# Varying a nanobody against 2-hydroxychromene-2-carboxylate isomerase

The surface that this nanobody covered on 2-hydroxychromene-2-carboxylate isomerase, an enzyme from Pseudomonadota, was a patchwork of helices and loops, where hydrophobic side chains lay among charged ones and stretches of exposed backbone. All structures and binding outcomes described here came from computational prediction, and none was measured.

Target sequence: MAALEFWFDFGSNYSYLSAMRIEALAREKQVPVIWKPFLLGVVFKALGWETSPFILQKLKGDYMWRDMARQCEKYGLPWRQPGTFPRTALLPMRVALIGADQGWIAPFARSMMTMNFAEDRDIDNLEAVSEALEGLGLNARATLALALTQDNKLRLRRQTEQAQALKLFGAPSFLSGGELFWGNDRLDDALAHAAASRR

Starting nanobody: QVQLVESGGGMVQPGGSLRLSCAASGFKLSFFVMHWVRRAPGKGPEWVSTISYGNGKTSYADSVEGRFTISRDNAKNTLYLQMNSLKPEDTALYYCAKSGFAVADDKYDYWGQGTQVTVSS

Here is the predicted structure of the unmutated complex.
């Protein structure tokens, strides 16, 4: 069974559209999903950008906000344009790696994305992350202790380096058998490719 | 070279006012989320206020909302904190901080040296 890798950052607004939909879509096609947190800002900096391209190019940024509202309406997703953008997400991204190991990354990611893009909340703090973990019935203190170890911090850095080695340049990104699909508007194509590769 | 330099601190009586400034160099302040953070004696850092990029939204900690106003002057590349109705609890070292974009270690990538605010009767 060929798995689909889903590469994302919680600060990525277009990753919100995919994160809220991918589990249901993948289940319908019986495609396993491997969730891959990576630091999009590090990738952008390596490509020569000092901040988000949507901030640097105002017309594209204005279009993006309008497009996000349309896409959320299309998918029936709650949407509240962030008052602060981009938001850092370093702590949630570190916790997501623990969730990948323990099998709860998907519902954790949906919670973080909802806080950021549906509730207009800062997510890069202990209170927000603990709320999401406790809502899943998890021990927030123990999970945060694991997430904040030097080994786990290094894991996120190394996974971000892997994203660069795989030539990722944005989020969300999907890998199906080495084939790269970039953007939420390619999620269905990526799933179809992964489903077809099972033969 | 990125630098943030705070100024405008001092001693003031309760109920008084101060205006803090943060001069930024090496980057365009308007492209980034900027913050004021304070450290009271014997305590860790406490977030005070945030202003988003451009002429963006401002937000405040509950303890200062209604008394403090964050702003910036993009032409002077300077961040401000107007502090009114000061209380002894506001005594702290005040820093301006820039949100990280491409850092893996801390959500703030640059800090100033801080400016001391002391509120005493």
């Amino acid at each position: 069974m060929a798995a689909l890798e889903f590469w994302f950052d919680f600060g990525s607004n277009y990753s919100y559209l995919s994160a809220m939909r991918i589990e249901a879509l993948a289940r319908e096609k019986q495609v396993p999903v491997i969730w891959k947190p990576f630091l999009l800002g590090v990738v952008f900096k390596a490509l020569g950008w000092e901040t988000s391209p949507f901030i640097l190019q105002k017309l594209k940024g204005d279009y993006m906000w309008r497009d996000m509202a349309r896409q959320c309406e299309k998918y029936g997703l709650p949407w509240r344009q962030p008052g602060t953008f981009p938001r850092t997400a370093l702590l949630p991204m570190r916790v997501a790696l623990i969730g990948a190991d323990q099998g709860w990354i998907a519902p954790f990611a949906r919670s973080m994305m909802t806080m950021n893009f549906a509730e207009d909340r800062d997510i890069d703090n202990l209170e927000a992350v603990s709320e999401a973990l406790e809502g899943l019935g998890l021990n927030a203190r123990a999970t945060l202790a694991l997430a904040l170890t030097q080994d786990n911090k290094l894991r996120l850095r190394r996974q971000t380096e892997q994203a660069q080695a795989l030539k990722l340049f944005g989020a969300p990104s999907f890998l199906s058998g080495g084939e790269l699909f970039w953007g939420n508007d390619r999620l269905d194509d990526a799933l179809a490719h992964a489903a077809a590769s099972r033969r | 070279q990125v630098q943030l330099v705070e100024s405008g601190g001092g001693m003031v009586q309760p109920g008084g006012s101060l205006r803090l400034s943060c001069a930024a160099s090496g980057f365009k302040l308007s492209f980034f989320v900027m913050h004021w953070v304070r450290r009271a004696p014997g305590k860790g850092p406490e977030w005070v206020s945030t202003i988003s990029y451009g002429n963006g939204k401002t937000s405040y900690a509950d303890s200062v909302e209604g008394r403090f106003t964050i702003s910036r002057d993009n032409a002077k590349n300077t961040l401000y904190l107007q502090m009114n109705s000061l209380k002894p609890e506001d005594t702290a070292l005040y820093y301006c901080a820039k949100s990280g974009f491409a850092v893996a270690d801390d959500k703030y990538d640059y800090w100033g040296q801080g400016t001391q605010v002391t509120v005493s009767s």

Residues were numbered sequentially along each chain, without an antibody numbering scheme. Each variant was made from the best design so far, called the parent, and compared with it. Mutations always refer to the binder.

## The CDR3 loop

The mutation F101->V shrank a CDR3 residue whose ring lay against target G41 and F44 in a helix and E50, T51 and S52 in the adjoining loop. What it did, basically, was reduce predicted binding. The variant could not be placed reliably on the target, perhaps because valine was too short to span helix and loop. F101 stayed.

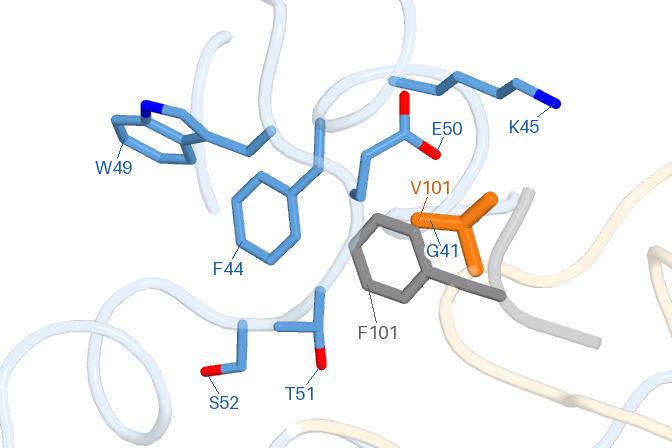
F101->V, with the old side chain in gray, the new one in orange, and target residues including G41, F44, E50 and T51 in blue. In every panel, a dashed line is a polar contact in that particular model; only those that persist from model to model count as bonds in the text.

Further along CDR3, A104->Y enlarged an alanine whose backbone formed a hydrogen bond with target R94. With this mutation, binding rose sharply, per the model. The tyrosine kept that bond and rested against target L39, V42, R157 and T160, while binder A102 also gained contact with V42. The ring probably covered nonpolar surface that a methyl group could not reach. This variant became the parent.

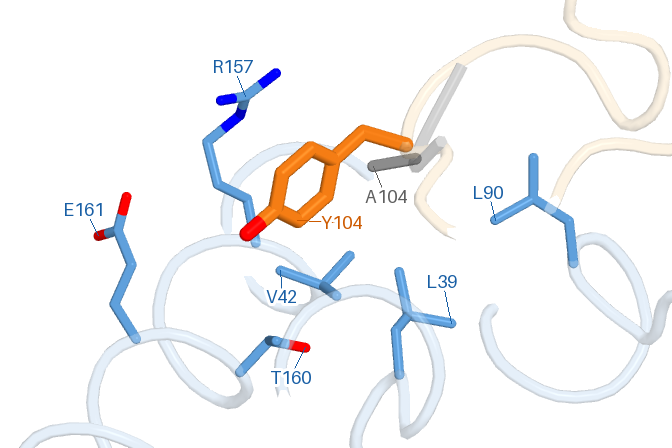
A104->Y among target L39, V42, R157 and T160.

K107->L removed the charge from a CDR3 lysine that touched target T88 and D124 and hydrogen-bonded to the D124 backbone. The variant showed far poorer predicted binding and was set aside. No dependable arrangement of the complex emerged, but a long, flexible, positive side chain plausibly suited the surroundings of an aspartate better than a branched hydrocarbon did.

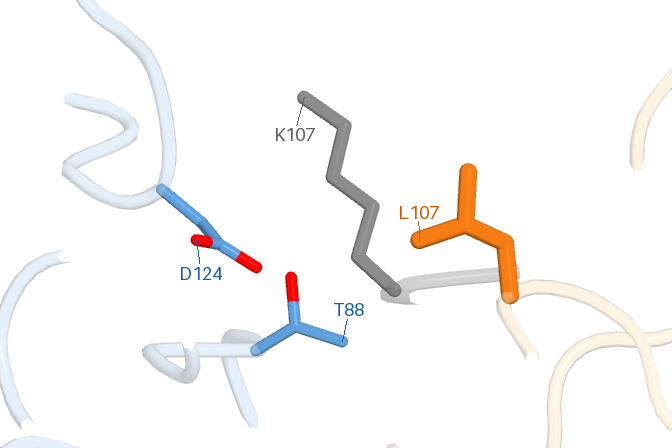
K107->L beside target T88 and D124.

## CDR1, CDR2 and the target loop around F85

In CDR1, V33->R put a long, charged side chain where valine had leaned on target T84. Its effect was to cut predicted binding severely, leaving the nanobody's position uncertain. There may have been too little room for arginine against this loop. The parent kept V33.

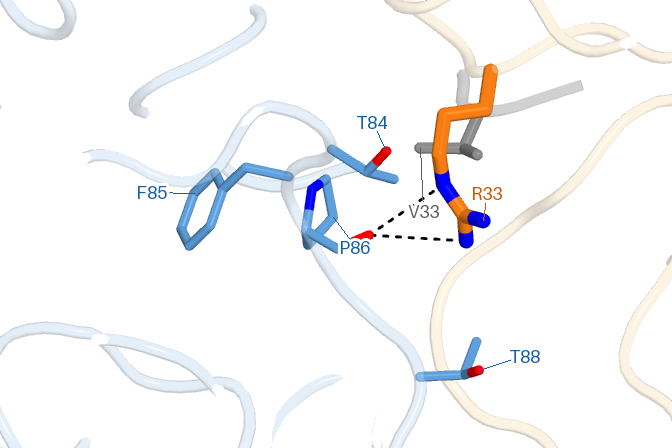
V33->R next to target T84, F85, P86 and T88.

Y53->F + F101->V + K107->I changed CDR2 and CDR3 together. In the parent, Y53 lay against target I55 and F85 and hydrogen-bonded to W65, F101 bridged the target's G41 helix and T51 loop, and K107 met target T88 and D124. Binding dropped steeply, per the model, and the parent stood. The modelled complex was too uncertain to show new contacts. F101->V had been unfavorable alone, and isoleucine at 107 resembled the earlier leucine, so both were suspects, but the effect of Y53->F could not be separated out.

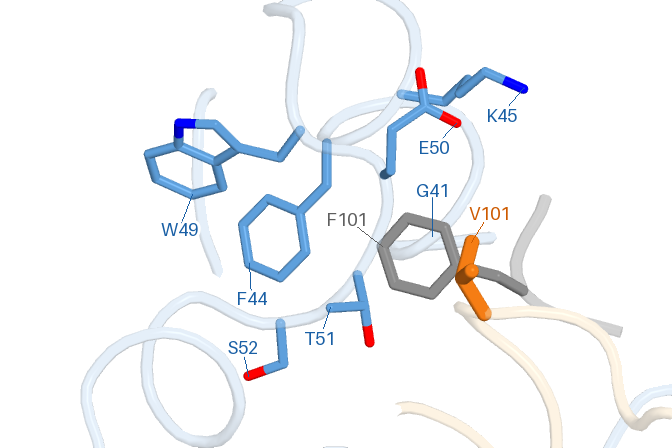
F101->V, with the variant laid onto the earlier design's pose, near target G41, F44, E50 and T51.

Y53->S, made alone, removed the CDR2 ring that met target I55 and F85, along with the tyrosine's reach toward target W65. The variant showed better predicted binding and became the parent. Serine still touched I55 and, although the W65 bond was gone, hydrogen-bonded to the backbone of F85. Binder F31 gained a backbone hydrogen bond to target T51, and binder V33 reached target P86. A small polar residue may have let both CDRs settle closer to the surface.

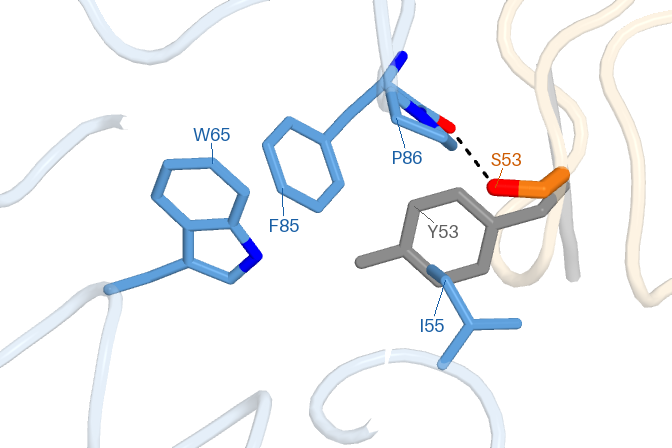
Y53->S with target I55, W65, F85 and P86.

## CDR3 and the target helix around G41

G100->F placed a ring on a CDR3 glycine that had only grazed target T88. What this did was lower predicted binding greatly. The phenylalanine met target F44, E50 and P86, and the nanobody shifted. Binder S52 gained target T84 and binder F101 gained target G11 and L40, but in CDR1, F31 lost its hold on target T51 and V33 left target P86. With the rest of CDR3 as it then stood, the ring apparently fitted only at the expense of CDR1. The parent was retained.

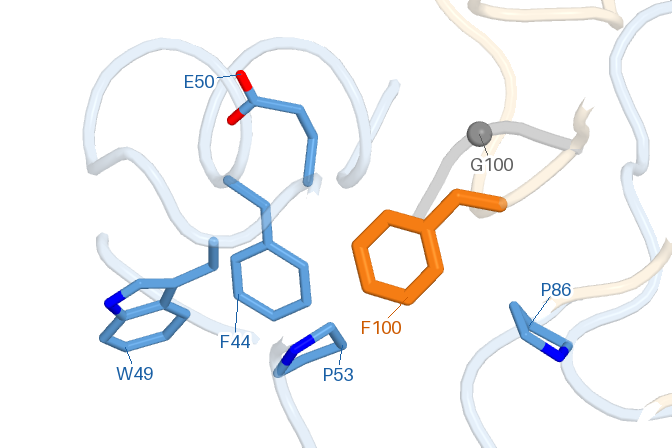
G100->F, with the old binder laid onto the new pose, among target F44, W49, E50 and P86.

A102->G took away a CDR3 methyl group that sat against target V42 and K45. Binding held about steady, per the model, and the parent did not change. The glycine merely brushed target G41, V42 and K45, and binder F101 lost contact with target S52. The methyl group seemed to contribute little on balance.

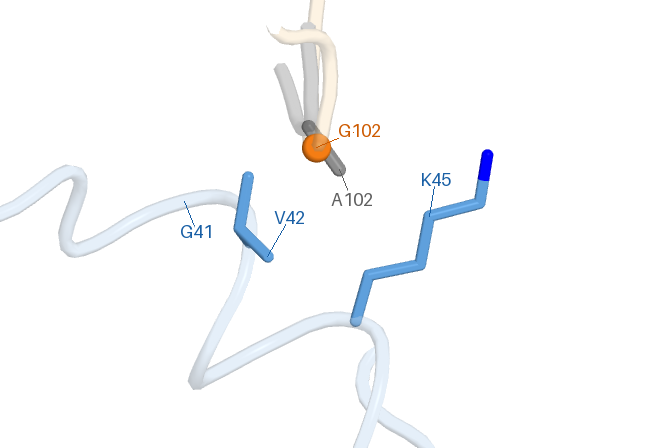
A102->G facing target G41, V42 and K45.

Y104->D put a short acid in place of the ring that covered target L39, V42, R157 and T160. The variant showed much poorer predicted binding. Aspartate kept the backbone bond to target R94, still touched R157 and formed a salt bridge with it, yet no longer reached L39, V42 or T160. Charge pairs must compete with water, and this one probably could not repay the lost packing. Y104 stayed.

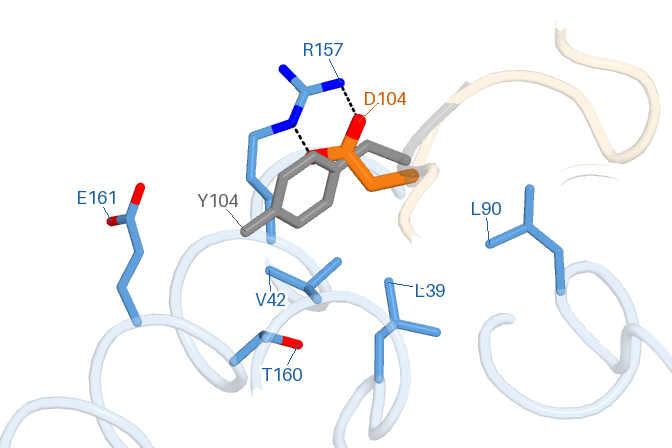
Y104->D among target L39, V42, R157 and T160.

G100->F + A102->G + V103->S reworked the middle of CDR3, where G100 had skimmed target T88, A102 had rested on target V42 and K45, and V103 had lightly met target L39, V42 and L90. What the combination did was boost predicted binding, and it became the parent.

This time F100 lay against target G41 and K45, while G102 and S103 made only faint contact. Binder F101 traded target E50 for L40 and P86, and binder K57 regained a salt bridge with target D120. Backbone hydrogen bonds from binder F31 to target T51 and from binder D105 to target R94 were lost. Smaller neighbors may have let the ring take a spot on the helix near the one alanine had vacated, though no mutation could be credited alone.

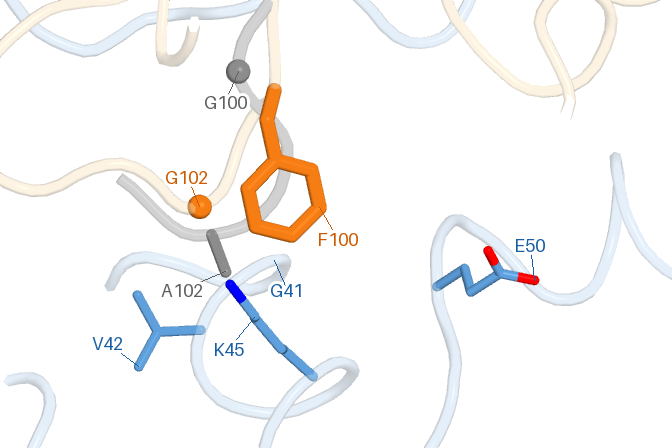
G100->F and A102->G with target G41, V42, K45 and E50.

F100->H swapped the ring lying on target G41 and K45 for a smaller, more polar one. Binding fell a long way, per the model. Histidine sat by target T88 instead, and binder F101 moved off target L40, P86 and T88 toward K45 and E50, while binder F31 recovered its backbone bond to target T51. This suggested that the reworked loop relied on a hydrophobic ring against the helix. F100 was kept.

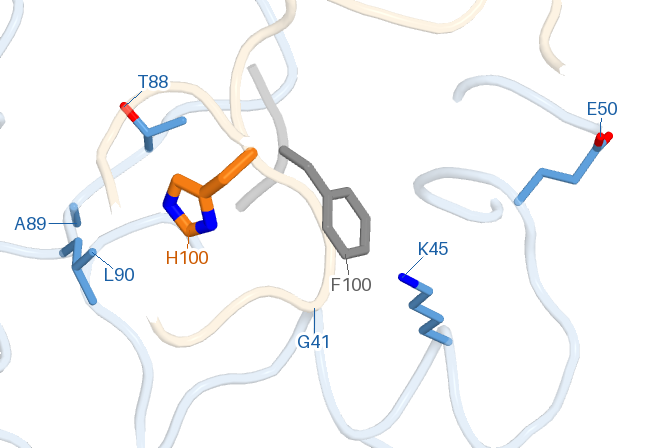
F100->H near target G41, K45, E50 and T88.

## Around target T84

In CDR2, S52->W replaced a binder serine that hydrogen-bonded to the backbone of target G83 and F85. The variant showed far weaker predicted binding, with no trustworthy placement on the target, and was dropped. Tryptophan was probably too bulky for so close an approach and unable to reproduce the serine's bonds.

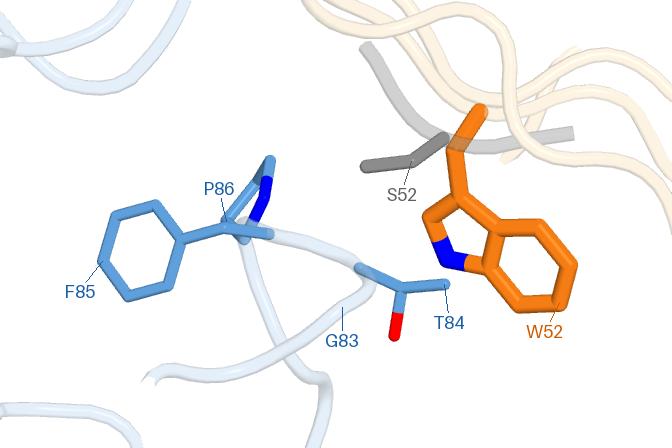
S52->W beside target G83, T84, F85 and P86.

V33->T exchanged a methyl group for a hydroxyl on the CDR1 valine that touched target T84 and P86. Its effect was to reduce predicted binding, so V33 remained. Threonine kept T84 but lost P86; binder S52 also lost its bond to target F85, and binder S53 its contact with target I55. Since threonine and valine are nearly the same shape, the site appeared to favor a nonpolar group, which also fitted the result with arginine.

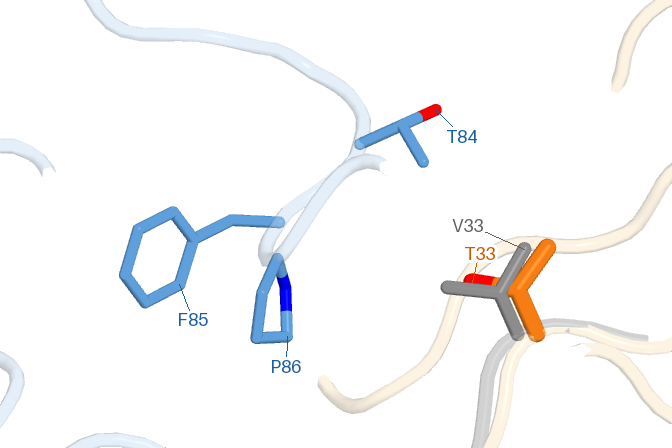
V33->T against target T84, F85 and P86.

V33->I + S103->M + Y104->H altered the valine on target T84 and P86, the serine at the fringe of target L39 and L90, and the tyrosine over target L39, V42, R157 and T160. Binding dropped heavily, per the model, and the parent stood. Without a reliable structure, contacts could not explain the result. Crowding at 33 or 103 and reduced coverage at 104 were all possible.

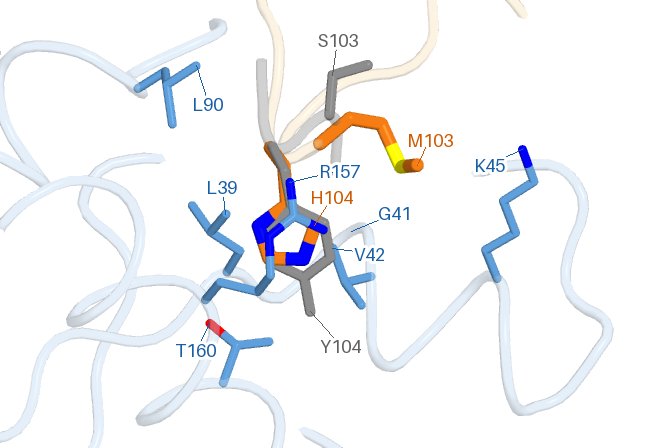
Y104->H and S103->M among target L39, V42, L90, R157 and T160.

T50->Y enlarged a CDR2 threonine that had scarcely reached target T84. The variant showed far poorer predicted binding and was not carried forward. Tyrosine lay against target D122 and hydrogen-bonded to it, but the nanobody moved: its V33 left target T84 and P86, and its S52 lost the bond to target F85. The added bulk likely pried the binder away from that loop.

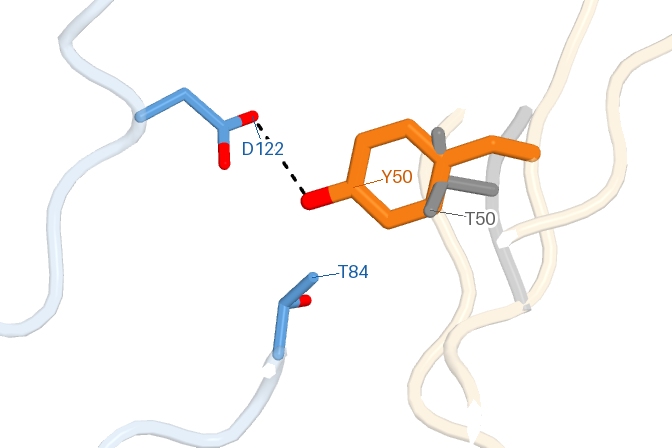
T50->Y with target T84 and D122.

## The interface as a whole

The best design carried Y53->S + G100->F + A102->G + V103->S + A104->Y. Its predicted binding was far better than that of the starting nanobody, and its interface was modelled with confidence.

Final nanobody: QVQLVESGGGMVQPGGSLRLSCAASGFKLSFFVMHWVRRAPGKGPEWVSTISSGNGKTSYADSVEGRFTISRDNAKNTLYLQMNSLKPEDTALYYCAKSFFGSYDDKYDYWGQGTQVTVSS

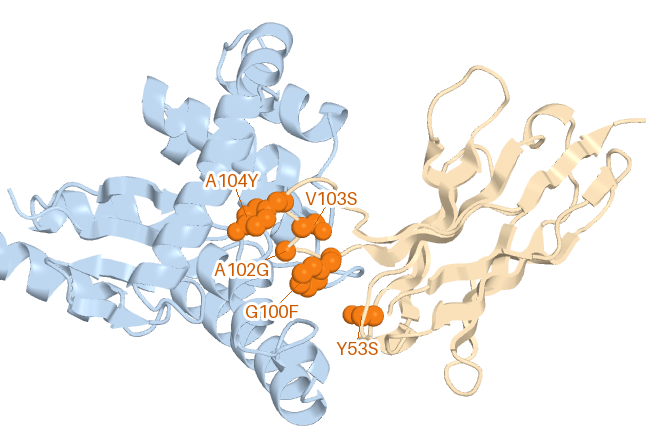
The final complex, with the target in pale blue, the binder in pale orange, and side chains that differ from the start as orange spheres.

In CDR3, the predictions favored aromatic side chains: Y104 over target L39, V42, R157 and T160, and F101 between the target's G41 helix and its neighboring loops. F100 on target G41 and K45 was favored only in the company of the small residues G102 and S103. Lysine was preferred at 107, beside target T88 and D124.

Against the target loop from G83 to P86, the predictions favored compact residues, with serines at 52 and 53 bonding to the backbone and a nonpolar valine at 33. Binder F31 and F32 on target E50 and T51, and binder K57 paired with target D120, also formed part of the interface but were never varied. The predictions argued against bulky residues at 33, 50 and 52, leucine at 107, and smaller or more polar replacements for the CDR3 rings, even when such a change offered a new hydrogen bond or salt bridge.